Mutating a nanobody against a Lysobacter winged helix regulator

The target was a winged helix family transcriptional regulator from Lysobacter.

Target sequence: MGDLTLRTMTCPDPPLLVFDDIAIDLNGRRLLRAGEEQPLDPRAFAVLCLLARSPGQVFSPEEILDEVWGHRRVPPGAVGQIVGVLRAALGDDVHQPRYLHAVRGYGYRFDRPDG

Starting nanobody, numbered sequentially rather than by an antibody scheme: QVQLVESGGGLVQAGGSLRLSCAASGSIFRLLGMGWYRQAPGKQRELVAAIYIGGILDYADSVKGRFTISRGNAKNTVYLQMNSLSVEDTAVYYCAAVNGGPGYYVIDPNSFDYWGQGTQVTVSS

Modelled complex:
Amino acid sequence: MGDLTLRTMTCPDPPLLVFDDIAIDLNGRRLLRAGEEQPLDPRAFAVLCLLARSPGQVFSPEEILDEVWGHRRVPPGAVGQIVGVLRAALGDDVHQPRYLHAVRGYGYRFDRPDG
Amino acid sequence: QVQLVESGGGLVQAGGSLRLSCAASGSIFRLLGMGWYRQAPGKQRELVAAIYIGGILDYADSVKGRFTISRGNAKNTVYLQMNSLSVEDTAVYYCAAVNGGPGYYVIDPNSFDYWGQGTQVTVSS
């Protein structure tokens, strides 16, 4: 457990999450949108994995750091920047989000796209 | 009501090749995956190969480099090309599918709800 990035390496075993035109290949560490792979670095993918596996659950920036980095020695706003990268990769809109929601004062949540 | 029809099984000499095919029909909203499982006598059914939405592939370690799953040009059809066959590949091979509707899906080996009748593959030494 002592590795600075080990938490990003332990994405659990359901191999595939599918919704709309999105496929998240958890074992292959790939995000596909309309069949096209969207490049994500390992930390961005780990944040996506954490949020998307627990739809409806709000994670504070601190909880995300603890789960994905395993520590909190990161530049301010690092989690928010990653969420922005994830929105672009998912085709999500920060002003009318479908998937990634900022919950003011609390953190971030992934919502199921079931209308 | 999804129906899966396998074909291409049979008897083949060790070192030989076979190509299995499977066609899905019926009330199909969106196939999230199709694949092949096999069951040898006295053994548990095991995944051989799967192709999921987006072209994502999964192979059992025992068949990597020898077997290839692919989609056919015909709608909702998959093939399993089996090369370098050995006696240990002898089994009933089942086509399987994951049908979905609108919404969010978690897909794993337990998500295959539809199964074909199976086709026998026998590899003789």
């Amino acid at each position: 457990m002592g590795d600075l990035t080990l938490r990003t390496m332990t994405c659990p075993d359901p191999p595939l999450l599918v919704f709309d035109d999105i496929a998240i290949d958890l074992n292959g560490r790939r995000l596909l949108r309309a069949g096209e792979e969207q490049p994500l670095d390992p930390r961005a993918f780990a944040v996506l994995c954490l949020l998307a596996r627990s739809p409806g659950q709000v994670f504070s920036p601190e909880e995300i750091l603890d789960e994905v980095w395993g520590h909190r020695r990161v530049p301010p706003g690092a989690v928010g920047q990653i969420v922005g990268v994830l929105r672009a990769a998912l085709g999500d809109d920060v002003h009318q989000p479908r998937y990634l929601h900022a919950v003011r004062g609390y953190g971030y949540r992934f919502d199921r796209p079931d209308g | 009501q999804v129906q899966l029809v396998e074909s291409g099984g049979g008897l083949v000499q060790a070192g030989g090749s076979l190509r299995l095919s499977c066609a899905a029909s019926g009330s199909i909203f969106r196939l999230l995956g199709m694949g092949w499982y096999r069951q040898a006598p006295g053994k548990q059914r095991e995944l051989v190969a799967a192709i999921y939405i987006g072209g994502i592939l999964d192979y059992a370690d025992s068949v990597k480099g020898r077997f290839t799953i692919s989609r056919g040009n015909a709608k909702n059809t998959v093939y399993l090309q089996m090369n370098s066959l050995s006696v240990e590949d002898t089994a009933v091979y089942y086509c399987a599918a994951v049908n979905g509707g609108p919404g969010y899906y978690v897909i794993d080996p337990n998500s295959f709800d539809y199964w074909g009748q199976g086709t026998q593959v026998t590899v003789s030494s």

All structures and binding outcomes described here were computed, not measured.

The first variant carried G54M in CDR2, and our model suggested that it enhanced recognition of the target. Gly54 had only grazed target Leu32, whereas Met54 lay against target Asp21, Ile22, Ala23, Leu32 and Gly35. The long, flexible, nonpolar side chain probably covered a patch of strand and loop that glycine had left open. This variant became the parent.

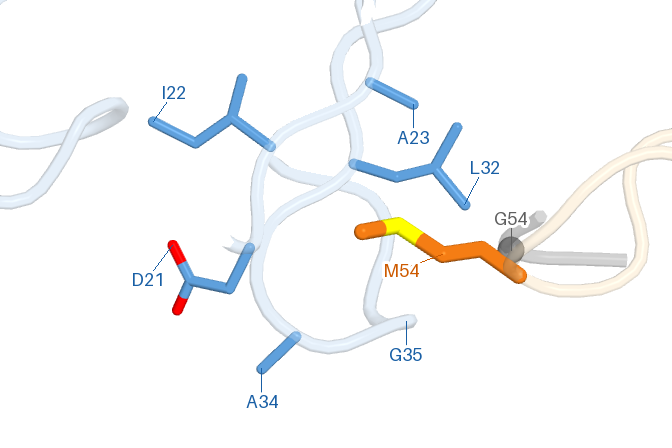
G54M beside target Asp21, Ile22, Ala23, Leu32 and Gly35, with the old side chain gray, the new one orange and target residues blue. Here and below, any dashes link polar atoms that lie close in one sampled model; the text counts only contacts that most of the models share.

Introducing M54I/Y104F/I107P greatly decreased the predicted affinity, and no reliable binding mode emerged. In the parent, CDR3 Tyr104 sat among target Phe19, Pro55, Phe110, Arg112 and Pro113 and hydrogen-bonded to the backbone of target Ala52, while Ile107 paired its backbone with that of target Leu16. Phenylalanine lacks the tyrosine hydroxyl, proline lacks a backbone NH, and isoleucine has less reach than methionine. Any of these could have contributed, and the parent was kept.

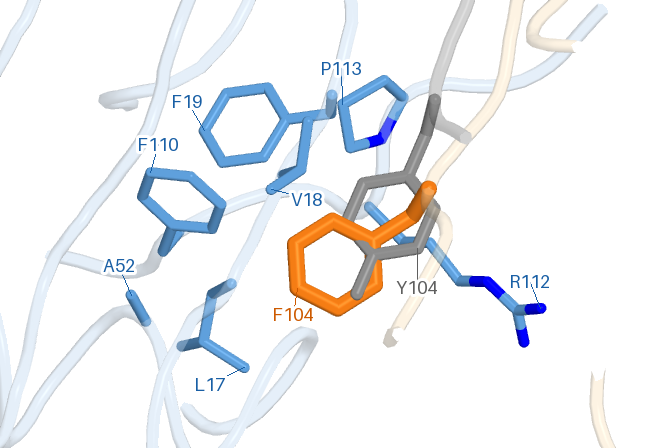
Y104F among target Phe19, Ala52, Phe110, Arg112 and Pro113.

Following D58N/P102K/D108Y, the nanobody was expected to bind more tightly. Tyr108 rested on target Pro15, which Asp108 had scarcely reached. Lys102 kept the contact that proline had made with target Gly115, and Asn58 gave up a faint one with target Asn27. Elsewhere, binder Ile107 lost its packing against target Val18. Aromatic rings stack well on proline, so Tyr108 was a plausible source of the gain, although it was not tested alone. All three mutations were carried forward.

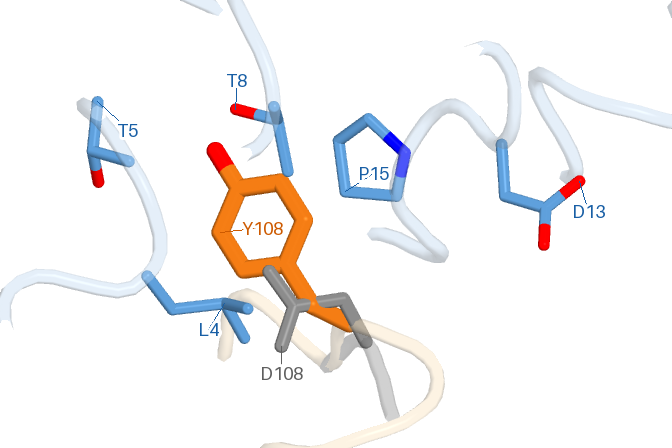
D108Y near target Asp13 and Pro15, with the old binder laid onto the new pose.

The binder was next changed by I107P alone, and the computed result was a severe impairment, with no dependable placement on the target. Ile107 had held target Leu16 through both side-chain packing and a hydrogen bond between backbones. Proline cannot donate such a bond and restricts the chain's shape, so it probably disrupted the pairing of CDR3 with this target strand. This mutation could by itself have accounted for the loss with M54I/Y104F/I107P. It was dropped.

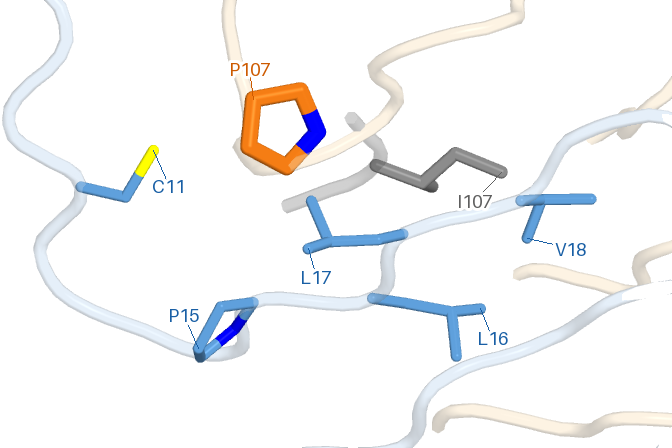
I107P alongside target Pro15, Leu16, Leu17 and Val18.

For the Y52K/G103A/Y105K variant, the interface was predicted to bind far worse, and its geometry was uncertain. Binder Tyr52 had leaned on target Leu16, Tyr105 had shared a backbone hydrogen bond with target Val18, and Gly103 had skimmed target Val18, Phe19, Asp20 and Gly115. Charged lysines may have suited this nonpolar strand poorly, or the added methyl at 103 may have crowded the loop. The parent stayed as it was.

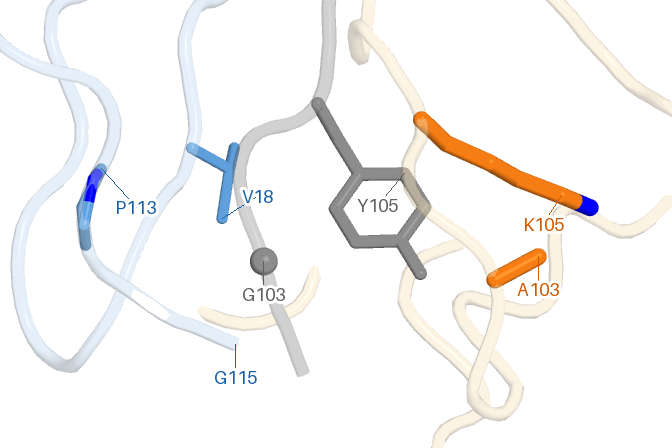
G103A and Y105K near target Val18, Pro113 and Gly115, with the variant laid onto the parent's pose.

All told, the V106I/Y108N/P109L variant bound much more weakly in the model. Val106 had packed against target Pro15 and Leu17, but Ile106 kept only Leu17. Asn108 merely brushed target Asp13 and Pro15, and position 109 traded a marginal contact with target Asp13 for one with Asn27. The loss of packing around Pro15 at both 106 and 108 offered a likely explanation, and none of the mutations was kept.

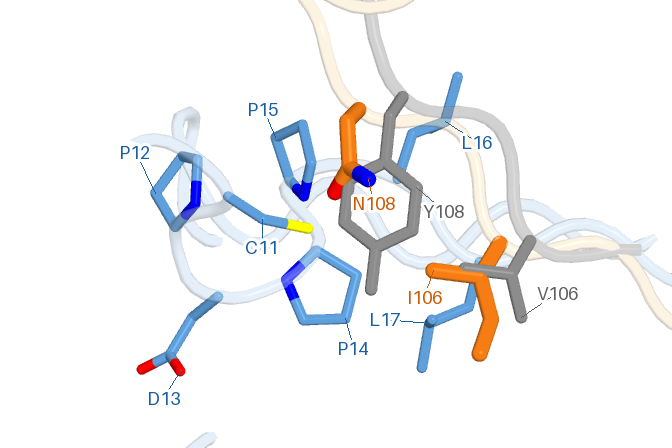
V106I and Y108N beside target Asp13, Pro14, Pro15 and Leu17.

Our model suggested that M54G/N110G/S111D hindered recognition of the target. Returning to glycine reduced the broad methionine contact to light touches on target Leu32 and Gly35. Positions 110 and 111 had no lasting contact before or after. Binder Tyr104 gained packing with target Leu17 and Pro55, as did binder Ile107 with target Val18, but this apparently did not compensate. The result agreed with the benefit of G54M alone, and the parent was retained.

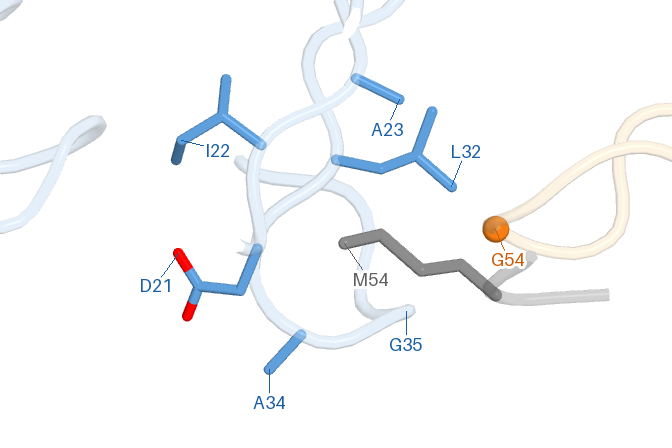
M54G beside target Asp21, Ile22, Ala23, Leu32 and Gly35.

Introducing I56K/I107P/N110D sharply lowered the computed affinity and left no trustworthy complex. CDR2 Ile56 had nestled against target Leu16, Asp25 and Leu32, while Asn110 had made no steady contact. Lysine might have paired with the aspartate but was a less natural partner for the leucines. Because I107P had been so damaging alone, this discarded variant said little about its other mutations.

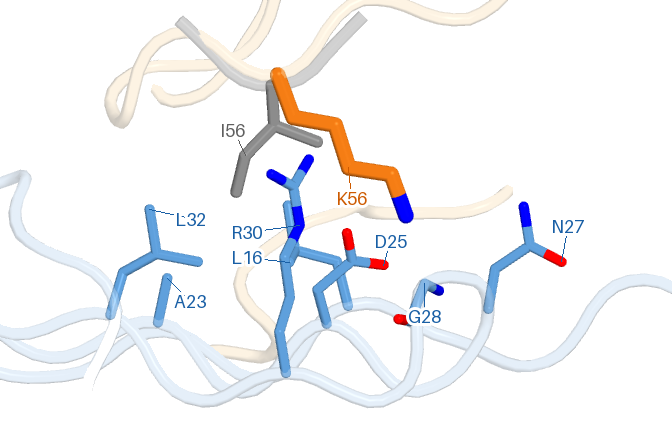
I56K near target Leu16, Asp25 and Leu32, with the variant laid onto the parent's pose.

Following F29Y/N99D/P109S, the nanobody was predicted to hold the target more tightly. Pro109 had hardly reached target Asp13, but Ser109 hydrogen-bonded to it through both backbone and side chain. Serine supplies an NH and a hydroxyl, both good partners for an aspartate. Positions 29 and 99 made no stable contact in either form, so Ser109 was the likeliest contributor, though indirect effects of the others remained possible. This variant became the parent.

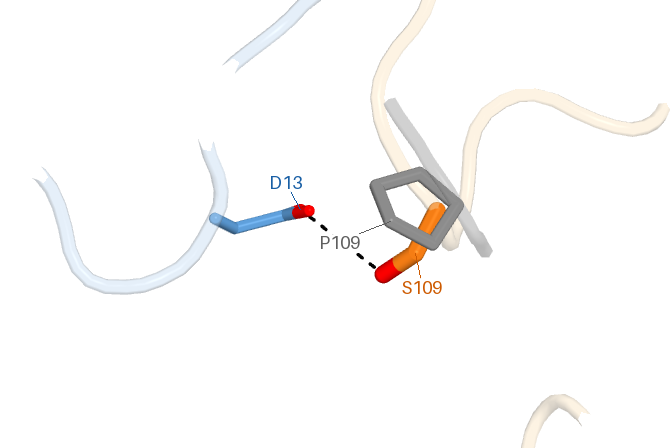
P109S next to target Asp13.

The binder was then changed by I53F/G103W/I107N, and modelled binding was heavily impaired, with no convincing arrangement of the two proteins. Ile53 had contacted target Val18, and Gly103 had lain close to target Val18, Phe19 and Asp20, where tryptophan may not have fitted. Asn107 could in principle have kept the backbone bond to target Leu16, but it offered the leucine a polar side chain. These effects could not be separated, and the variant was set aside.

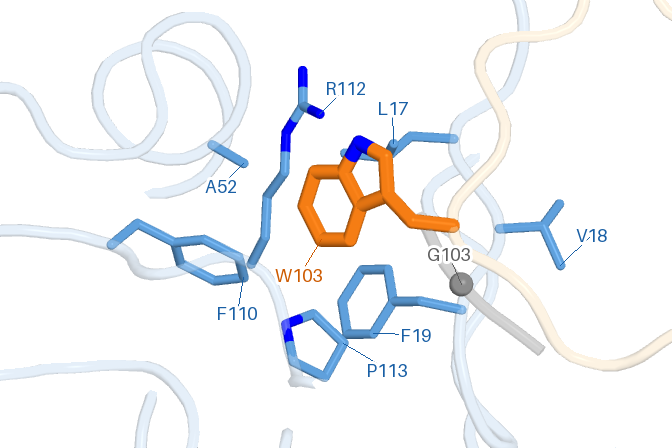
G103W near target Leu17, Val18, Phe19 and Pro113.

For M54L/K102L/Y108I, the interface was computed to bind far worse and could not be placed with confidence. In the parent, Met54 spanned the target patch around Ala23 and Leu32, Lys102 met target Gly115, and Tyr108 covered target Asp13 and Pro15. All the replacements were hydrophobic, which suggested that nonpolar character was not enough. The methionine's shape, the lysine's charge or the tyrosine's ring may have mattered, and all three stayed.

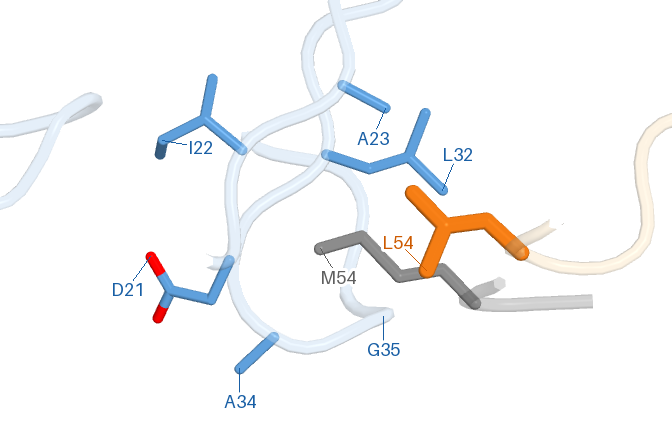
M54L beside target Asp21, Ala23, Leu32 and Gly35.

Overall, the L32F/Y52R/Y104F variant was predicted to bind much more weakly, without a well-defined complex. The binder's own Leu32, in CDR1, had lightly touched target Val18, and Tyr52 had rested on target Leu16. The mutations added bulk at the first site and charge at the second, and removed the Tyr104 hydroxyl that bonded to target Ala52. Each was a possible cause, and none was adopted.

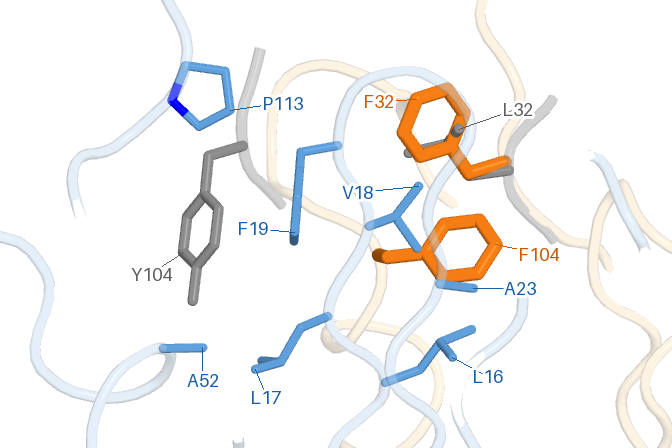
Y104F and L32F near target Val18, Phe19, Ala52 and Pro113, with the variant laid onto the parent's pose.

Our model suggested that N58D/Y104W/I107V strongly hindered recognition, and it gave no reliable structure for the pair. Asn58 had only grazed target Asn27, and earlier parents had tolerated aspartate there. More probably, tryptophan fitted poorly into the Tyr104 site around target Phe19 and Phe110, or the shorter valine packed less well on target Leu16. The parent was unchanged.

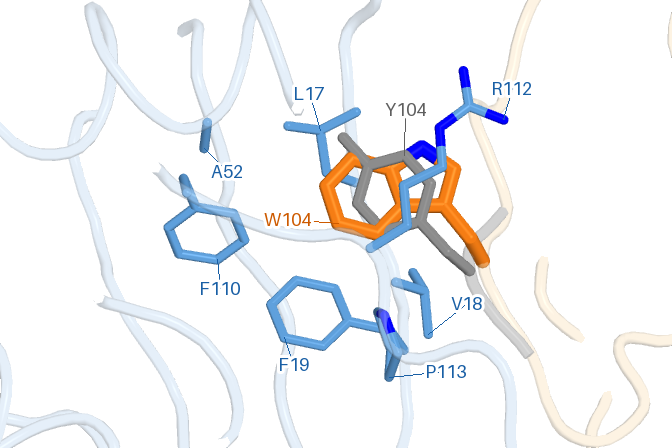
Y104W among target Phe19, Ala52, Phe110, Arg112 and Pro113.

Introducing R30K/I56F/N110R caused a large drop in predicted affinity and left the binding mode unresolved. Binder Arg30 had hydrogen-bonded to the backbone of target Asp20 in the starting design, but in this parent the contact was slight, as was that of Asn110 with target Asp13. Ile56 was the most engaged of the three, and a phenyl ring may have been too large between target Leu16 and Leu32. The variant was not kept.

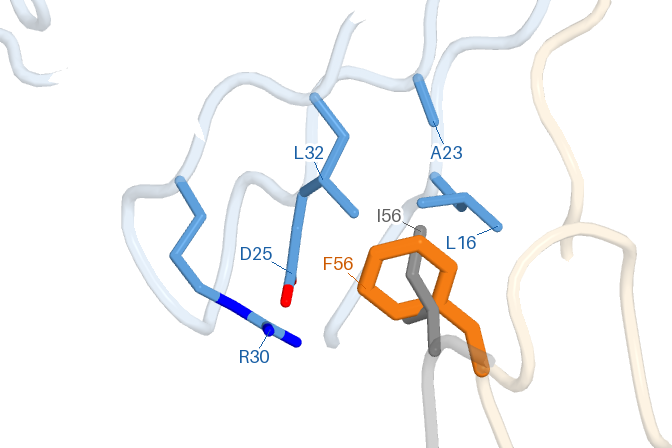
I56F beside target Leu16, Asp25 and Leu32.

Following Y105F/I107P/S109F, the nanobody was expected to bind far less tightly, and no credible complex was found. I107P again threatened the backbone bond to target Leu16, while S109F removed the hydroxyl that engaged target Asp13. Tyr105 had bonded to target Val18 through its backbone, which phenylalanine could also do, so the role of Y105F was unclear. The parent remained in place.

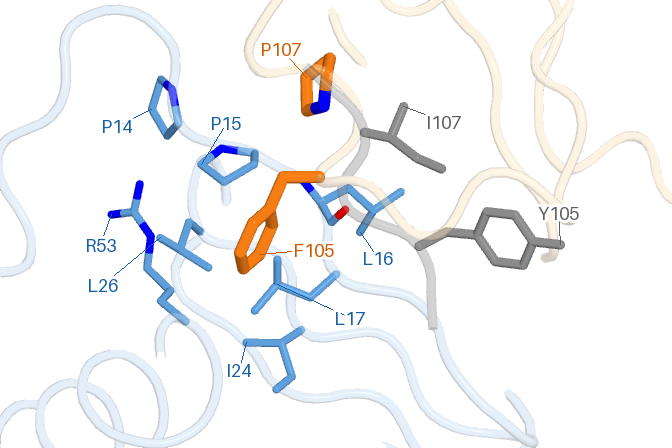
Y105F and I107P near target Pro15, Leu16, Leu17 and Arg53, with the variant laid onto the parent's pose.

The binder was changed by Y52W/Y105F/N110G, and the predicted consequence was a major impairment, with no settled pose. Tryptophan may have been too bulky where Tyr52 had met target Leu16, and glycine may have loosened CDR3. The parent's contacts at 105 and 110, a backbone bond to target Val18 and a faint touch on target Asp13, did not explain so large a loss. These mutations were discarded.

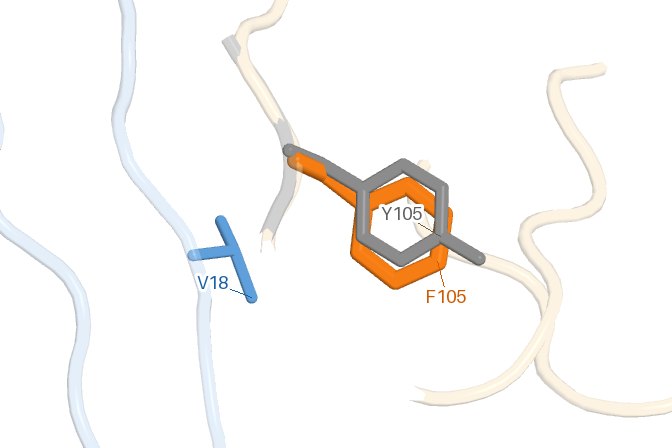
Y105F next to target Val18.

The best design overall carried F29Y/G54M/D58N/N99D/P102K/D108Y/P109S. It was predicted to bind far better than the starting nanobody, with a confidently modelled interface.

Final sequence: QVQLVESGGGLVQAGGSLRLSCAASGSIYRLLGMGWYRQAPGKQRELVAAIYIMGILNYADSVKGRFTISRGNAKNTVYLQMNSLSVEDTAVYYCAAVDGGKGYYVIYSNSFDYWGQGTQVTVSS

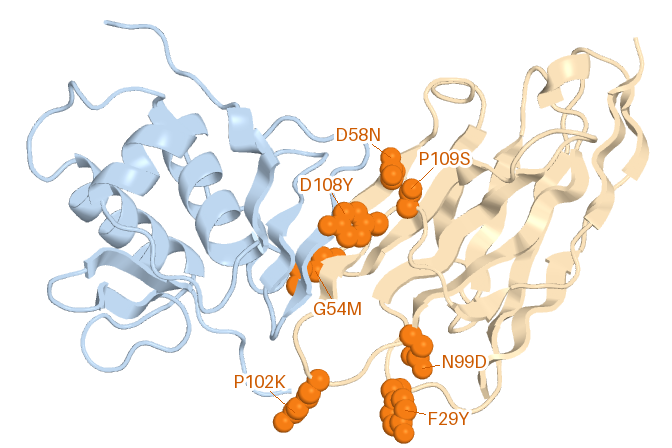
The final complex, with the target pale blue, the binder pale orange and side chains that differ from the start as orange spheres.

The predictions favored a binder whose CDR3 ran along the target strand from Leu16 to Val18, with backbone hydrogen bonds from binder positions 105 and 107 and nonpolar packing from Val106 and Ile107. At one end, binder Tyr104 set its ring among target Phe19, Phe110, Arg112 and Pro113 and its hydroxyl against the backbone of target Ala52. At the other, the preferred design offered an aromatic ring at 108 to target Pro15 and a small hydrogen-bond donor at 109 to target Asp13. In CDR2, the predictions favored a long, flexible methionine at 54, the only gain traced to a single mutation, with Tyr52, Ile53 and Ile56 covering target Leu16, Val18 and Leu32.

The clearest things to avoid were proline at binder position 107 and, less severely, glycine at 54. Variants that put charge or extra bulk at 52 or 56, enlarged Gly103, replaced Tyr104 or gave up packing on target Pro15 were also strongly disfavored, though each of those changes was seen only alongside other mutations.